# Antibody Recognition of an Enterobacteriaceae Prophage Protein

The target, a prophage protein from Enterobacteriaceae: MIVPVDAERDEQGYWTHPALSGSGCESAADFHDWLSSQGLQCFVMCMCDEAPELFSVRSGGEEPDARDWMPEPPDDDGWFLGSVHDTRYGPACYWLRHIRTG

The starting antibody Fv, numbered sequentially along each chain: VH: QVQLQQSGPRLVRPSQTLSLTCAISGDSVTEDNNLWSWIRQSPSRGLEWLGRTYYSSRWHNDYAVSVKSRITVNPDTSRNQFTLQLNSVTPEDTALYYCARFYDPTTWGDIDRTYWGQGTLVTVSS VL: QSALTQPASVSGSPGQSITISCTGTSSVDLENTYVSWYQQHPDKAPKVLLYEDSIQFSGVSSRFSGSKSGNTASLTISGLQAEDQADYHCSSYDSSGQLVFGGGTKLTVL

The two are predicted to dock like this:
């Protein structure tokens, strides 16, 4: 069972949960299959939606990395950080939660 | 931020060609994995995918079987837009037409974010 | 006839949970494809809520969740609010790889 881990984000603010980095996932389909196999649901947050001000502080017009972004989980209980990674939309993160049986 | 802006006539006579344009800002029509699509919506058929164009080493097109004999979707790289042409229209082609960008993710971490144009109501009537 | 079957309408009261189903027809086997869900308010373009059966987006409330069992996908809206009154569409790919949509479901919040 995958548990929350304190994120030791790199100097650009990126990090991947050890269970995900050790899973062997490479493709988008691998990630979907991994979520299913672990009984996890995923909430994706984009820095451009959640913290647009961080894009406006970038000198020289380059898009920022994730170093200044402190994403907060969705309002519901049980979310833990799965990754902070770069995308074509700027930084994003995965929030993971175990699927509730009931 | 990707934005799709539609333009084109709202009234078309039967047997003529329906032509619509979708202008793209915040992305390039030639960018890999972008699926530049046309969808229409009517009370009788709901949402209906018509076809797409996309670039992957070369330009590709896929068209819905129901319109394949009458449809063309083309990129315009110089204006960063793509177009719909639907030939020989009938009143059955009256619908709200949308352009949309779908995304074909390849690696984990990719985000399949979809953008839609504002919609153009096209009436086919004599 | 839509390639995906949805109920024509559902209703619920504020604060309740509701579920909208989407079932594959003969040309669409949802066990082997991914389902996306869209919300559409009157006179507006559809907005994606979920992709790949259950993956949620920022800018979309966590009250929207998805699941899939066999040939049926489900969208669940918890804590129903007046703003949730809209049309809801599911989509997937048919056996030939063409994008297909359900007939849509009108949600009324009473």
């Amino acid at each position: 069972m995958i548990v929350p881990v304190d994120a030791e984000r790199d100097e650009q603010g990126y990090w991947t949960h050890p269970a995900l980095s050790g899973s062997g996932c490479e493709s988008a389909a691998d990630f979907h299959d991994w979520l299913s196999s672990q009984g996890l649901q995923c909430f994706v947050m984009c820095m451009c939606d959640e913290a647009p001000e961080l894009f406006s502080v970038r000198s020289g017009g380059e898009e920022p990395d994730a170093r200044d972004w402190m994403p907060e989980p969705p309002d519901d209980d049980g979310w833990f950080l799965g990754s902070v990674h770069d995308t074509r939309y700027g930084p994003a993160c995965y929030w993971l939660r175990h699927i509730r049986t009931g | 931020q990707v934005q799709l802006q539609q333009s084109g006539p709202r009234l078309v006579r039967p047997s003529q060609t329906l032509s619509l344009t979708c202008a793209i800002s915040g992305d390039s029509v030639t960018e890999d994995n972008n699926l530049w699509s046309w969808i229409r919506q009517s009370p009788s058929r709901g949402l209906e995918w018509l076809g797409r164009t996309y670039y992957s080493s070369r330009w590709h097109n896929d068209y819905a079987v129901s319109v394949k004999s009458r449809i063309t979707v083309n990129p315009d790289t110089s204006r960063n837009q793509f177009t719909l042409q639907l030939n020989s229209v009938t009143p059955e082609d009256t619908a709200l037409y949308y352009c949309a960008r779908f995304y074909d993710p390849t690696t984990w971490g990719d985000i399949d974010r979809t953008y839609w144009g504002q919609g153009t109501l096209v009436t086919v009537s004599s | 006839q839509s390639a995906l079957t949805q109920p024509a309408s559902v209703s619920g009261s504020p604060g309740q949970s509701i579920t909208i189903s989407c079932t594959g027809t003969s040309s669409v086997d949802l066990e082997n494809t991914y389902v996306s869900w869209y919300q559409q308010h009157p006179d507006k373009a559809p907005k994606v809520l979920l992709y790949e059966d259950s993956i949620q987006f920022s800018g979309v409330s966590s009250r929207f969740s998805g699941s899939k069992s066999g040939n049926t996908a489900s969208l669940t809206i918890s804590g129903l609010q007046a703003e949730d009154q809209a049309d809801y569409h599911c989509s997937s790919y048919d056996s030939s790889g063409q994008l297909v949509f359900g007939g849509g479901t009108k949600l009324t919040v009473l």

All structures and binding outcomes here were predicted by computer rather than measured.

## Step 1: heavy-chain N34D + I111V

Heavy-chain Asn34, in CDR-H1, hydrogen-bonded to target Arg88, while Ile111, in CDR-H3, lay against target Cys46, Thr87, Tyr89 and Ala92. The takeaway for N34D + I111V was that predicted binding improved, and this became the parent sequence. The aspartate formed a salt bridge with Arg88, and the valine exchanged Ala92 for target Val44. Charge pairing plausibly helped, though neither substitution was tested alone.

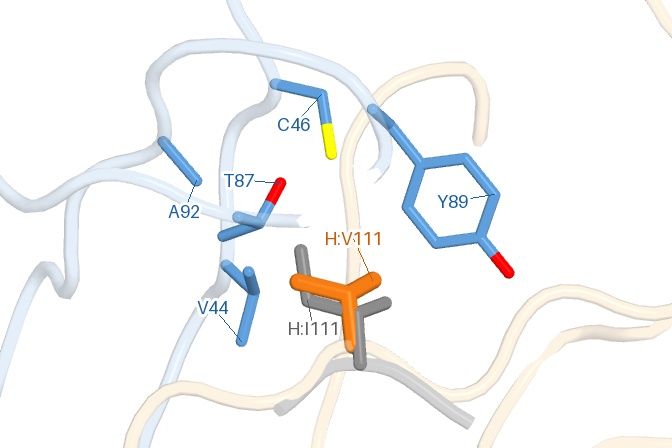
Heavy-chain I111V, with the old side chain gray, the new orange, and target Val44, Cys46, Thr87, Tyr89 and Ala92 blue. The close-ups each come from a single predicted structure, whose polar contacts are dashed; the text goes by what most predictions agree on, which may be fewer bonds.

## Step 2: heavy-chain D34A + V111L

Heavy-chain Asp34 held that salt bridge, and Val111 touched target Val44, Cys46, Thr87 and Tyr89. In the parent sequence, D34A + V111L seemed strongly unfavorable to predicted binding. Alanine made no lasting contact, and leucine traded Cys46 for target Tyr94. Heavy-chain Glu31 now paired with target Arg88, so either that bridge was a poor replacement or leucine fitted less well.

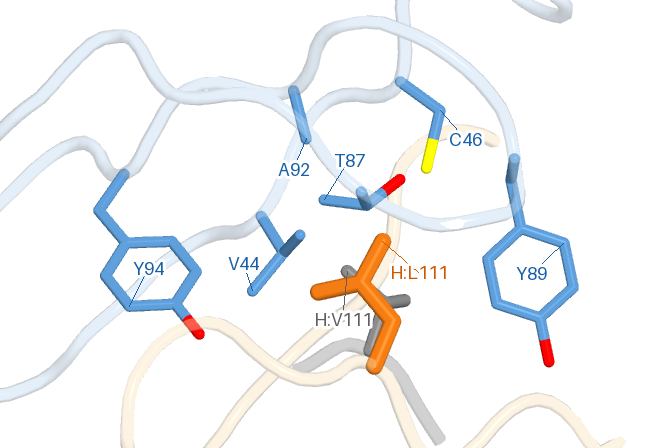
Heavy-chain V111L beside target Val44, Cys46, Thr87, Tyr89 and Tyr94.

## Step 3: heavy-chain R101I + T107W

In CDR-H3, Arg101 hydrogen-bonded to target Tyr89 near the like-charged Arg88, while heavy-chain Thr107 grazed target Glu26, Ser27 and Ala28. With R101I + T107W, the modelled complex seemed far more loosely bound. Isoleucine lost hold of the target, tryptophan only brushed it, and the loop's backbone bonds to Glu26 and Ala28 disappeared. Either substitution could have unsettled the loop.

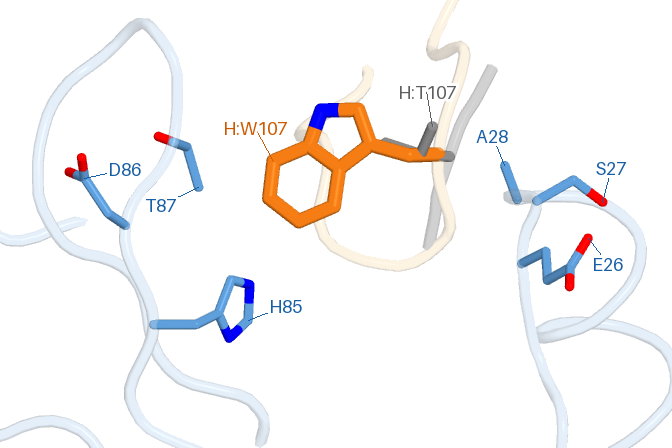
Heavy-chain T107W near target Glu26, Ser27, Ala28, His85 and Asp86.

## Step 4: heavy-chain G109R + light-chain S54N + Q56I

The backbone of heavy-chain Gly109 hydrogen-bonded to target His85 and Tyr94. In CDR-L2, Ser54 grazed target Cys42, while light-chain Gln56 touched target Phe43 and paired backbones with its neighbors Cys42 and Val44. The takeaway for G109R + S54N + Q56I was better predicted binding, and all three were carried forward.

Arginine kept the His85 bond and added packing against that residue. The new light-chain residues made only glancing contact, and light-chain Ser58 lost its bonds to the target backbone. These contacts did not clearly explain the gain.

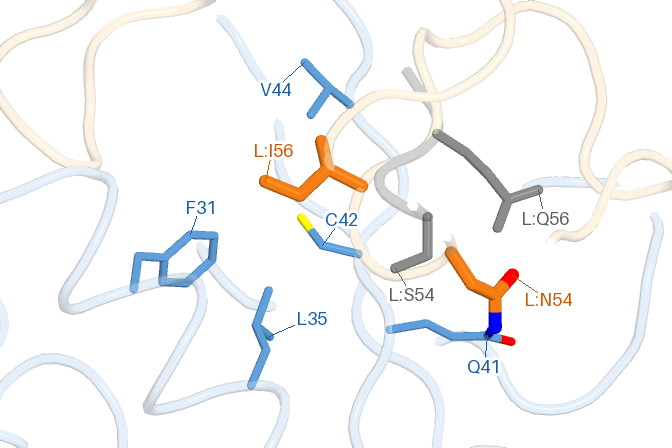
Light-chain S54N + Q56I near target Leu35, Gln41, Cys42 and Val44, with the old binder overlaid on the new pose.

## Step 5: heavy-chain W108I

Heavy-chain Trp108 nestled among target Thr16, Leu20, Cys25, Glu26, Phe31, Ser83 and Tyr94. Placed in the parent sequence, W108I seemed unfavorable to computed binding. Isoleucine preserved the backbone hydrogen bonds but lost the packing against Thr16, Ser83 and Tyr94. This largely hydrophobic pocket probably needed the broad indole ring to fill it.

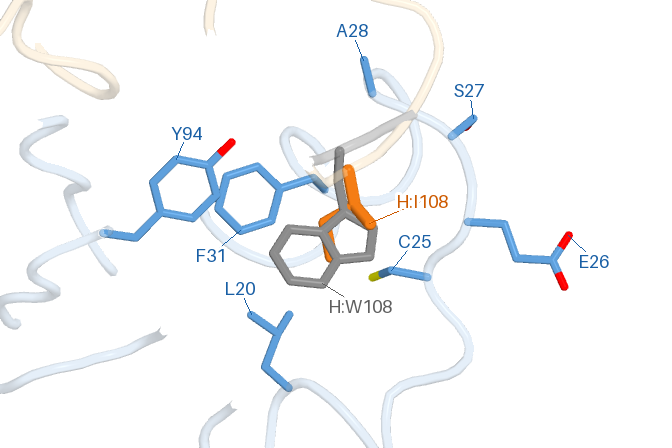
Heavy-chain W108I among target Leu20, Cys25, Glu26, Phe31 and Tyr94.

## Step 6: heavy-chain R113M + light-chain E52T

Heavy-chain Arg113 formed a salt bridge with target Asp49 and rested on target Cys46 and Tyr89; light-chain Glu52 touched target His32. With R113M + E52T, the modelled complex seemed about as tightly bound, and the parent sequence stayed. Both replacements preserved their predecessors' packing, suggesting that the lost bridge was dispensable or offset by new hydrogen bonds elsewhere.

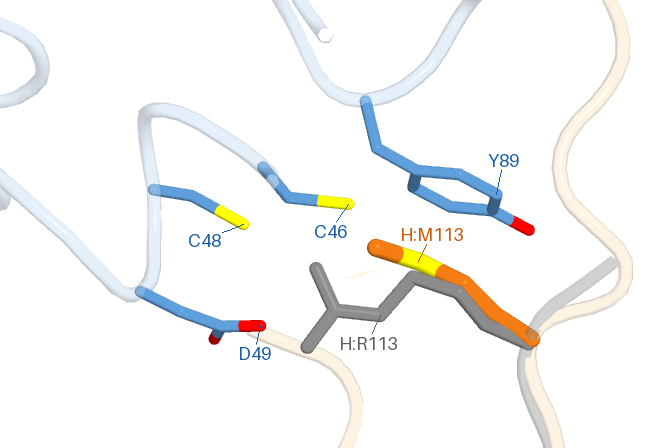
Heavy-chain R113M beside target Cys46, Asp49 and Tyr89.

## Step 7: heavy-chain Y115H + light-chain I55D

Heavy-chain Tyr115 leaned on target Tyr89, and light-chain Ile55 on target His32 and Leu35. For Y115H + I55D, the takeaway was that predicted binding deteriorated sharply. Histidine still met Tyr89, but aspartate shifted to target Gln41, keeping a backbone bond to target Cys42. Putting a charge beside the nonpolar Leu35 was a likely cost, although the histidine may have contributed.

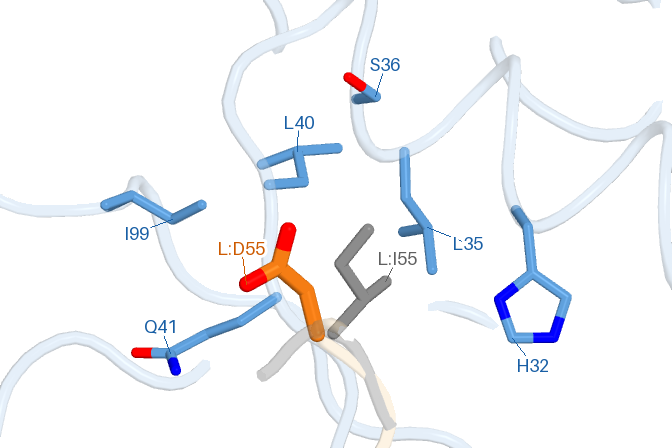
Light-chain I55D near target His32, Leu35 and Gln41.

## Step 8: heavy-chain R101T

Heavy-chain Arg101 lay against target Tyr89 and hydrogen-bonded to it. R101T alone appeared unfavorable to predicted binding. Threonine made no stable contact, and heavy-chain Val111 and Tyr115 also lost Tyr89. The arginine's reach apparently outweighed any repulsion from target Arg88, consistent with step 3.

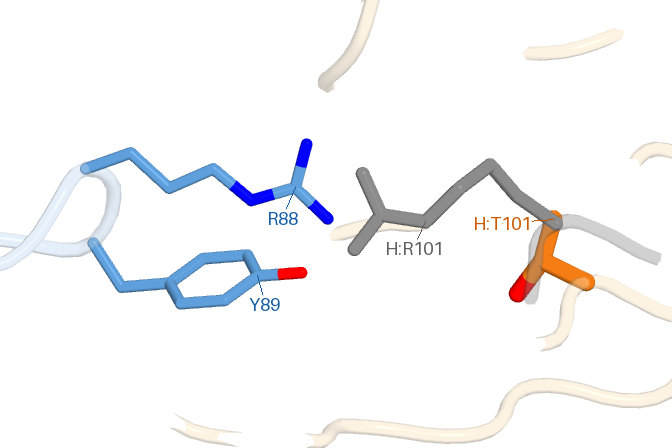
Heavy-chain R101T with target Arg88 and Tyr89.

## Step 9: heavy-chain R101I + W108Y + Y115W

Heavy-chain Arg101 and Tyr115 both engaged target Tyr89, while heavy-chain Trp108 filled its pocket. With R101I + W108Y + Y115W, the predicted complex seemed much looser. The antibody shifted, isoleucine made no lasting contact, and the new tyrosine lost packing against target Thr16, Ser83 and Tyr94, though the new tryptophan retained Tyr89. Losses at two sensitive positions probably added up.

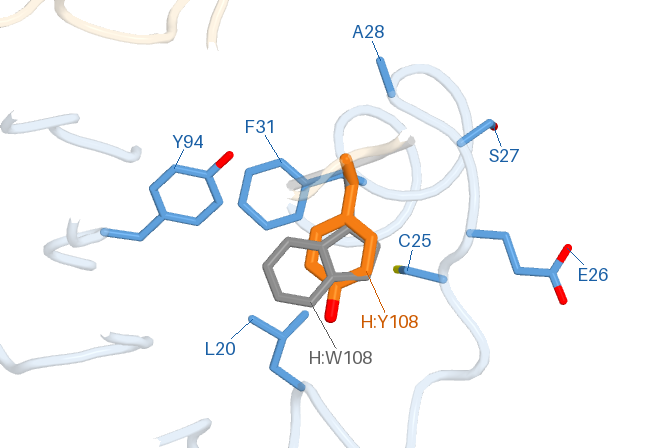
Heavy-chain W108Y among target Leu20, Cys25, Phe31 and Tyr94.

## Step 10: heavy-chain T106I

Heavy-chain Thr106 only skimmed target Glu26, Ser27 and Ala28. The takeaway for T106I was that predicted binding held steady, and it was not adopted. Isoleucine bonded to Ala28 backbone to backbone, an interaction that presumably asked little of the side chain.

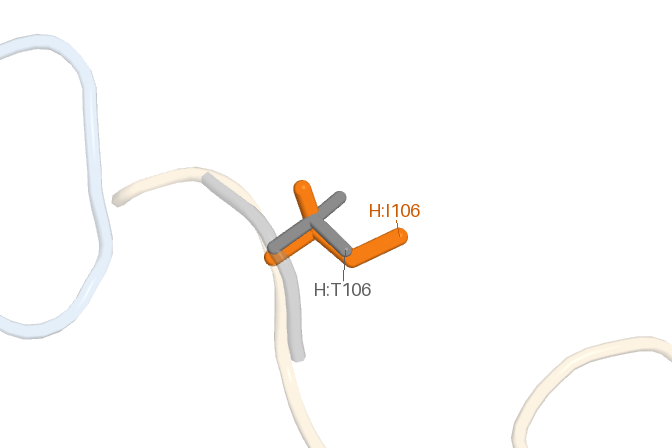
Heavy-chain T106I, with no target residue near enough to draw.

## Step 11: heavy-chain W108Y + R109E

Heavy-chain Trp108 occupied the pocket, and its neighbor Arg109 held target His85. In the parent sequence, W108Y + R109E seemed unfavorable to modelled binding. Both new residues left those sites and bonded to the backbone of target Ala28, the tyrosine also reaching target Arg88. Vacating the pocket probably hurt, but the glutamate's share could not be separated.

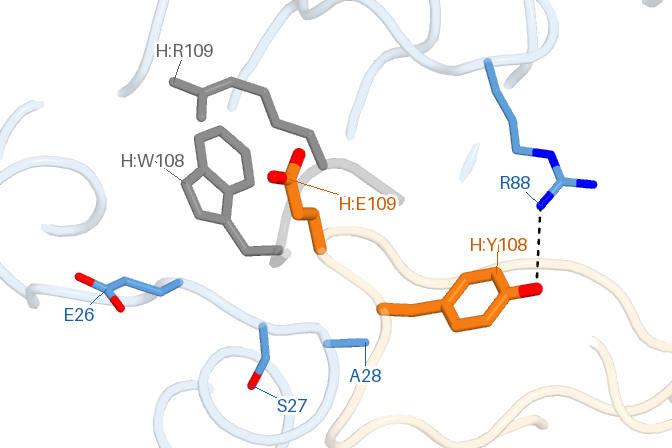
Heavy-chain W108Y + R109E near target Glu26, Ala28 and Arg88, with the old binder overlaid on the new pose.

## Step 12: heavy-chain D34Q + W108Y + light-chain I55T

Heavy-chain Asp34 paired with target Arg88, heavy-chain Trp108 sat in the pocket, and light-chain Ile55 covered target His32 and Leu35. With D34Q + W108Y + I55T, the computed complex seemed far more loosely bound. Neutral glutamine scarcely reached Arg88, tyrosine filled less of the pocket, and threonine touched only target Cys42. Any of these losses could have contributed.

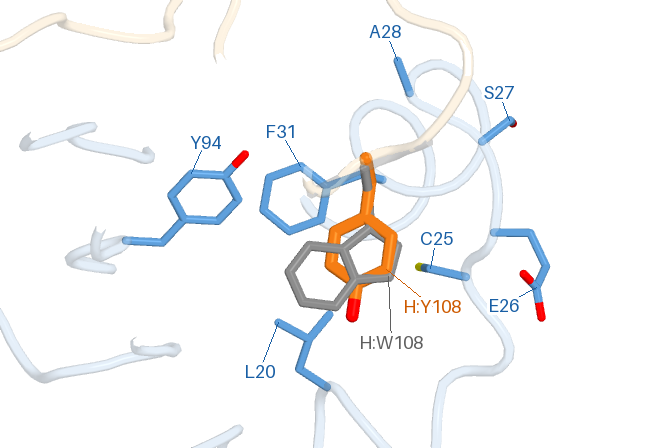
Heavy-chain W108Y with target Leu20, Glu26, Phe31 and Tyr94.

## Step 13: heavy-chain Y115L + light-chain I55N

Heavy-chain Tyr115 met target Tyr89; light-chain Ile55 touched target His32 and Leu35 and paired backbones with target Cys42. The takeaway for Y115L + I55N was weaker predicted binding. Leucine lost Tyr89, and asparagine merely brushed Leu35 and Cys42. Reduced packing at either site was a plausible cause.

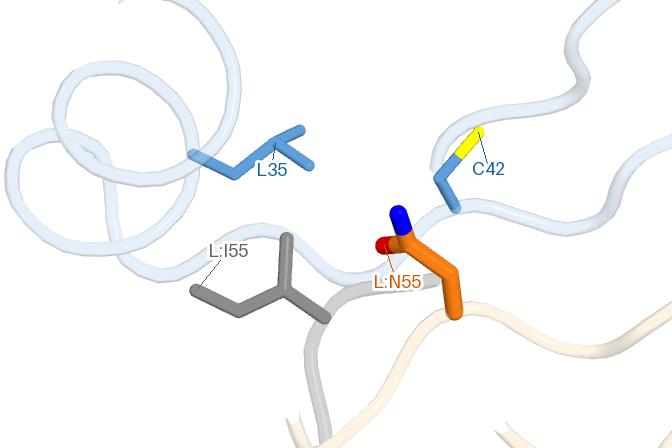
Light-chain I55N near target Leu35 and Cys42, with the old binder overlaid on the new pose.

## Step 14: heavy-chain R109T

Heavy-chain Arg109 held target His85 through packing and a backbone hydrogen bond. R109T seemed inconsequential for predicted binding, and the parent sequence stayed. Threonine reproduced both contacts, implying that neither length nor positive charge was required.

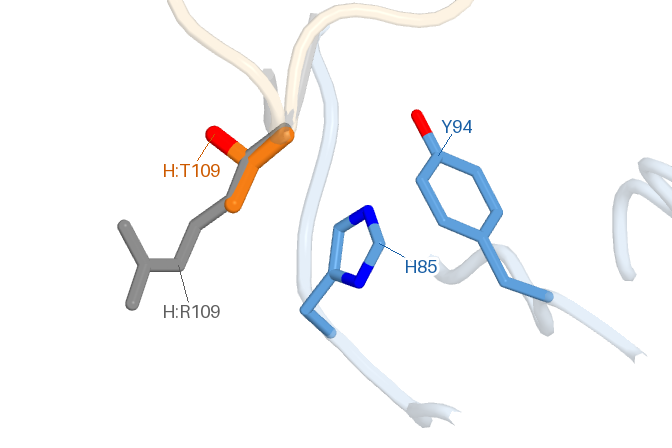
Heavy-chain R109T beside target His85 and Tyr94.

## Step 15: light-chain F57Q

Light-chain Phe57, in CDR-L2, touched target Gln41, Phe43 and Trp79 and paired backbones with target Cys42 and Val44. With F57Q, the modelled complex seemed more tightly bound, and the substitution was kept.

Glutamine itself made little contact. Instead, light-chain Ile56 took over the backbone pairing, and light-chain Ser58 again bonded to target Val44 and Cys46. The loop may have aligned better along the target strand, although Ile56 had made the same pairing in step 10 without benefit.

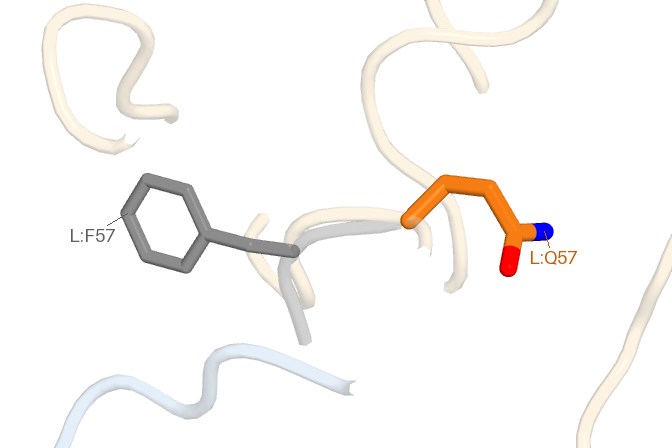
Light-chain F57Q, with the old binder overlaid on the new pose and no target residue near enough to draw.

## Step 16: heavy-chain R109K

Heavy-chain Arg109 rested on target His85, its backbone now bonding to both that residue and target Tyr94. The takeaway for R109K was essentially unchanged predicted binding, so arginine stayed. Lysine made the same contacts, again suggesting that the backbone mattered most here.

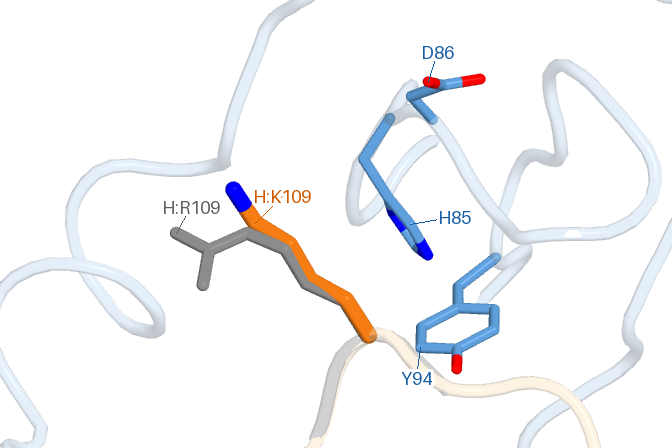
Heavy-chain R109K beside target His85, Asp86 and Tyr94.

## The resulting design

The best design combined heavy-chain N34D + G109R + I111V with light-chain S54N + Q56I + F57Q, and was predicted to bind far better than the starting antibody.

Its sequence: VH: QVQLQQSGPRLVRPSQTLSLTCAISGDSVTEDNDLWSWIRQSPSRGLEWLGRTYYSSRWHNDYAVSVKSRITVNPDTSRNQFTLQLNSVTPEDTALYYCARFYDPTTWRDVDRTYWGQGTLVTVSS VL: QSALTQPASVSGSPGQSITISCTGTSSVDLENTYVSWYQQHPDKAPKVLLYEDNIIQSGVSSRFSGSKSGNTASLTISGLQAEDQADYHCSSYDSSGQLVFGGGTKLTVL

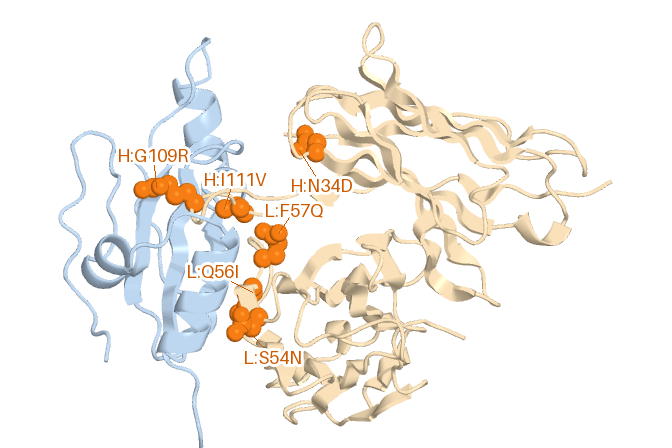
The final complex, with the target pale blue, the binder pale orange and the substituted side chains as orange spheres.

## What the target wanted from a binder

The predictions most clearly favored two heavy-chain residues: tryptophan at 108, filling the pocket around target Leu20, Phe31 and Tyr94, and arginine at 101, reaching target Tyr89. They also preferred glutamine to phenylalanine at light-chain 57, with its neighbors paired along the target strand.

Evidence from combined substitutions, and therefore less certain, favored an acid at heavy-chain 34 facing target Arg88, compact valine at heavy-chain 111, tyrosine at heavy-chain 115, and a hydrophobic residue at light-chain 55 against target Leu35. Heavy-chain 106, 109 and 113 tolerated some change.

The predictions argued against shrinking heavy-chain Trp108 or Arg101 and, more tentatively, against neutralizing heavy-chain Asp34 or making light-chain Ile55 polar.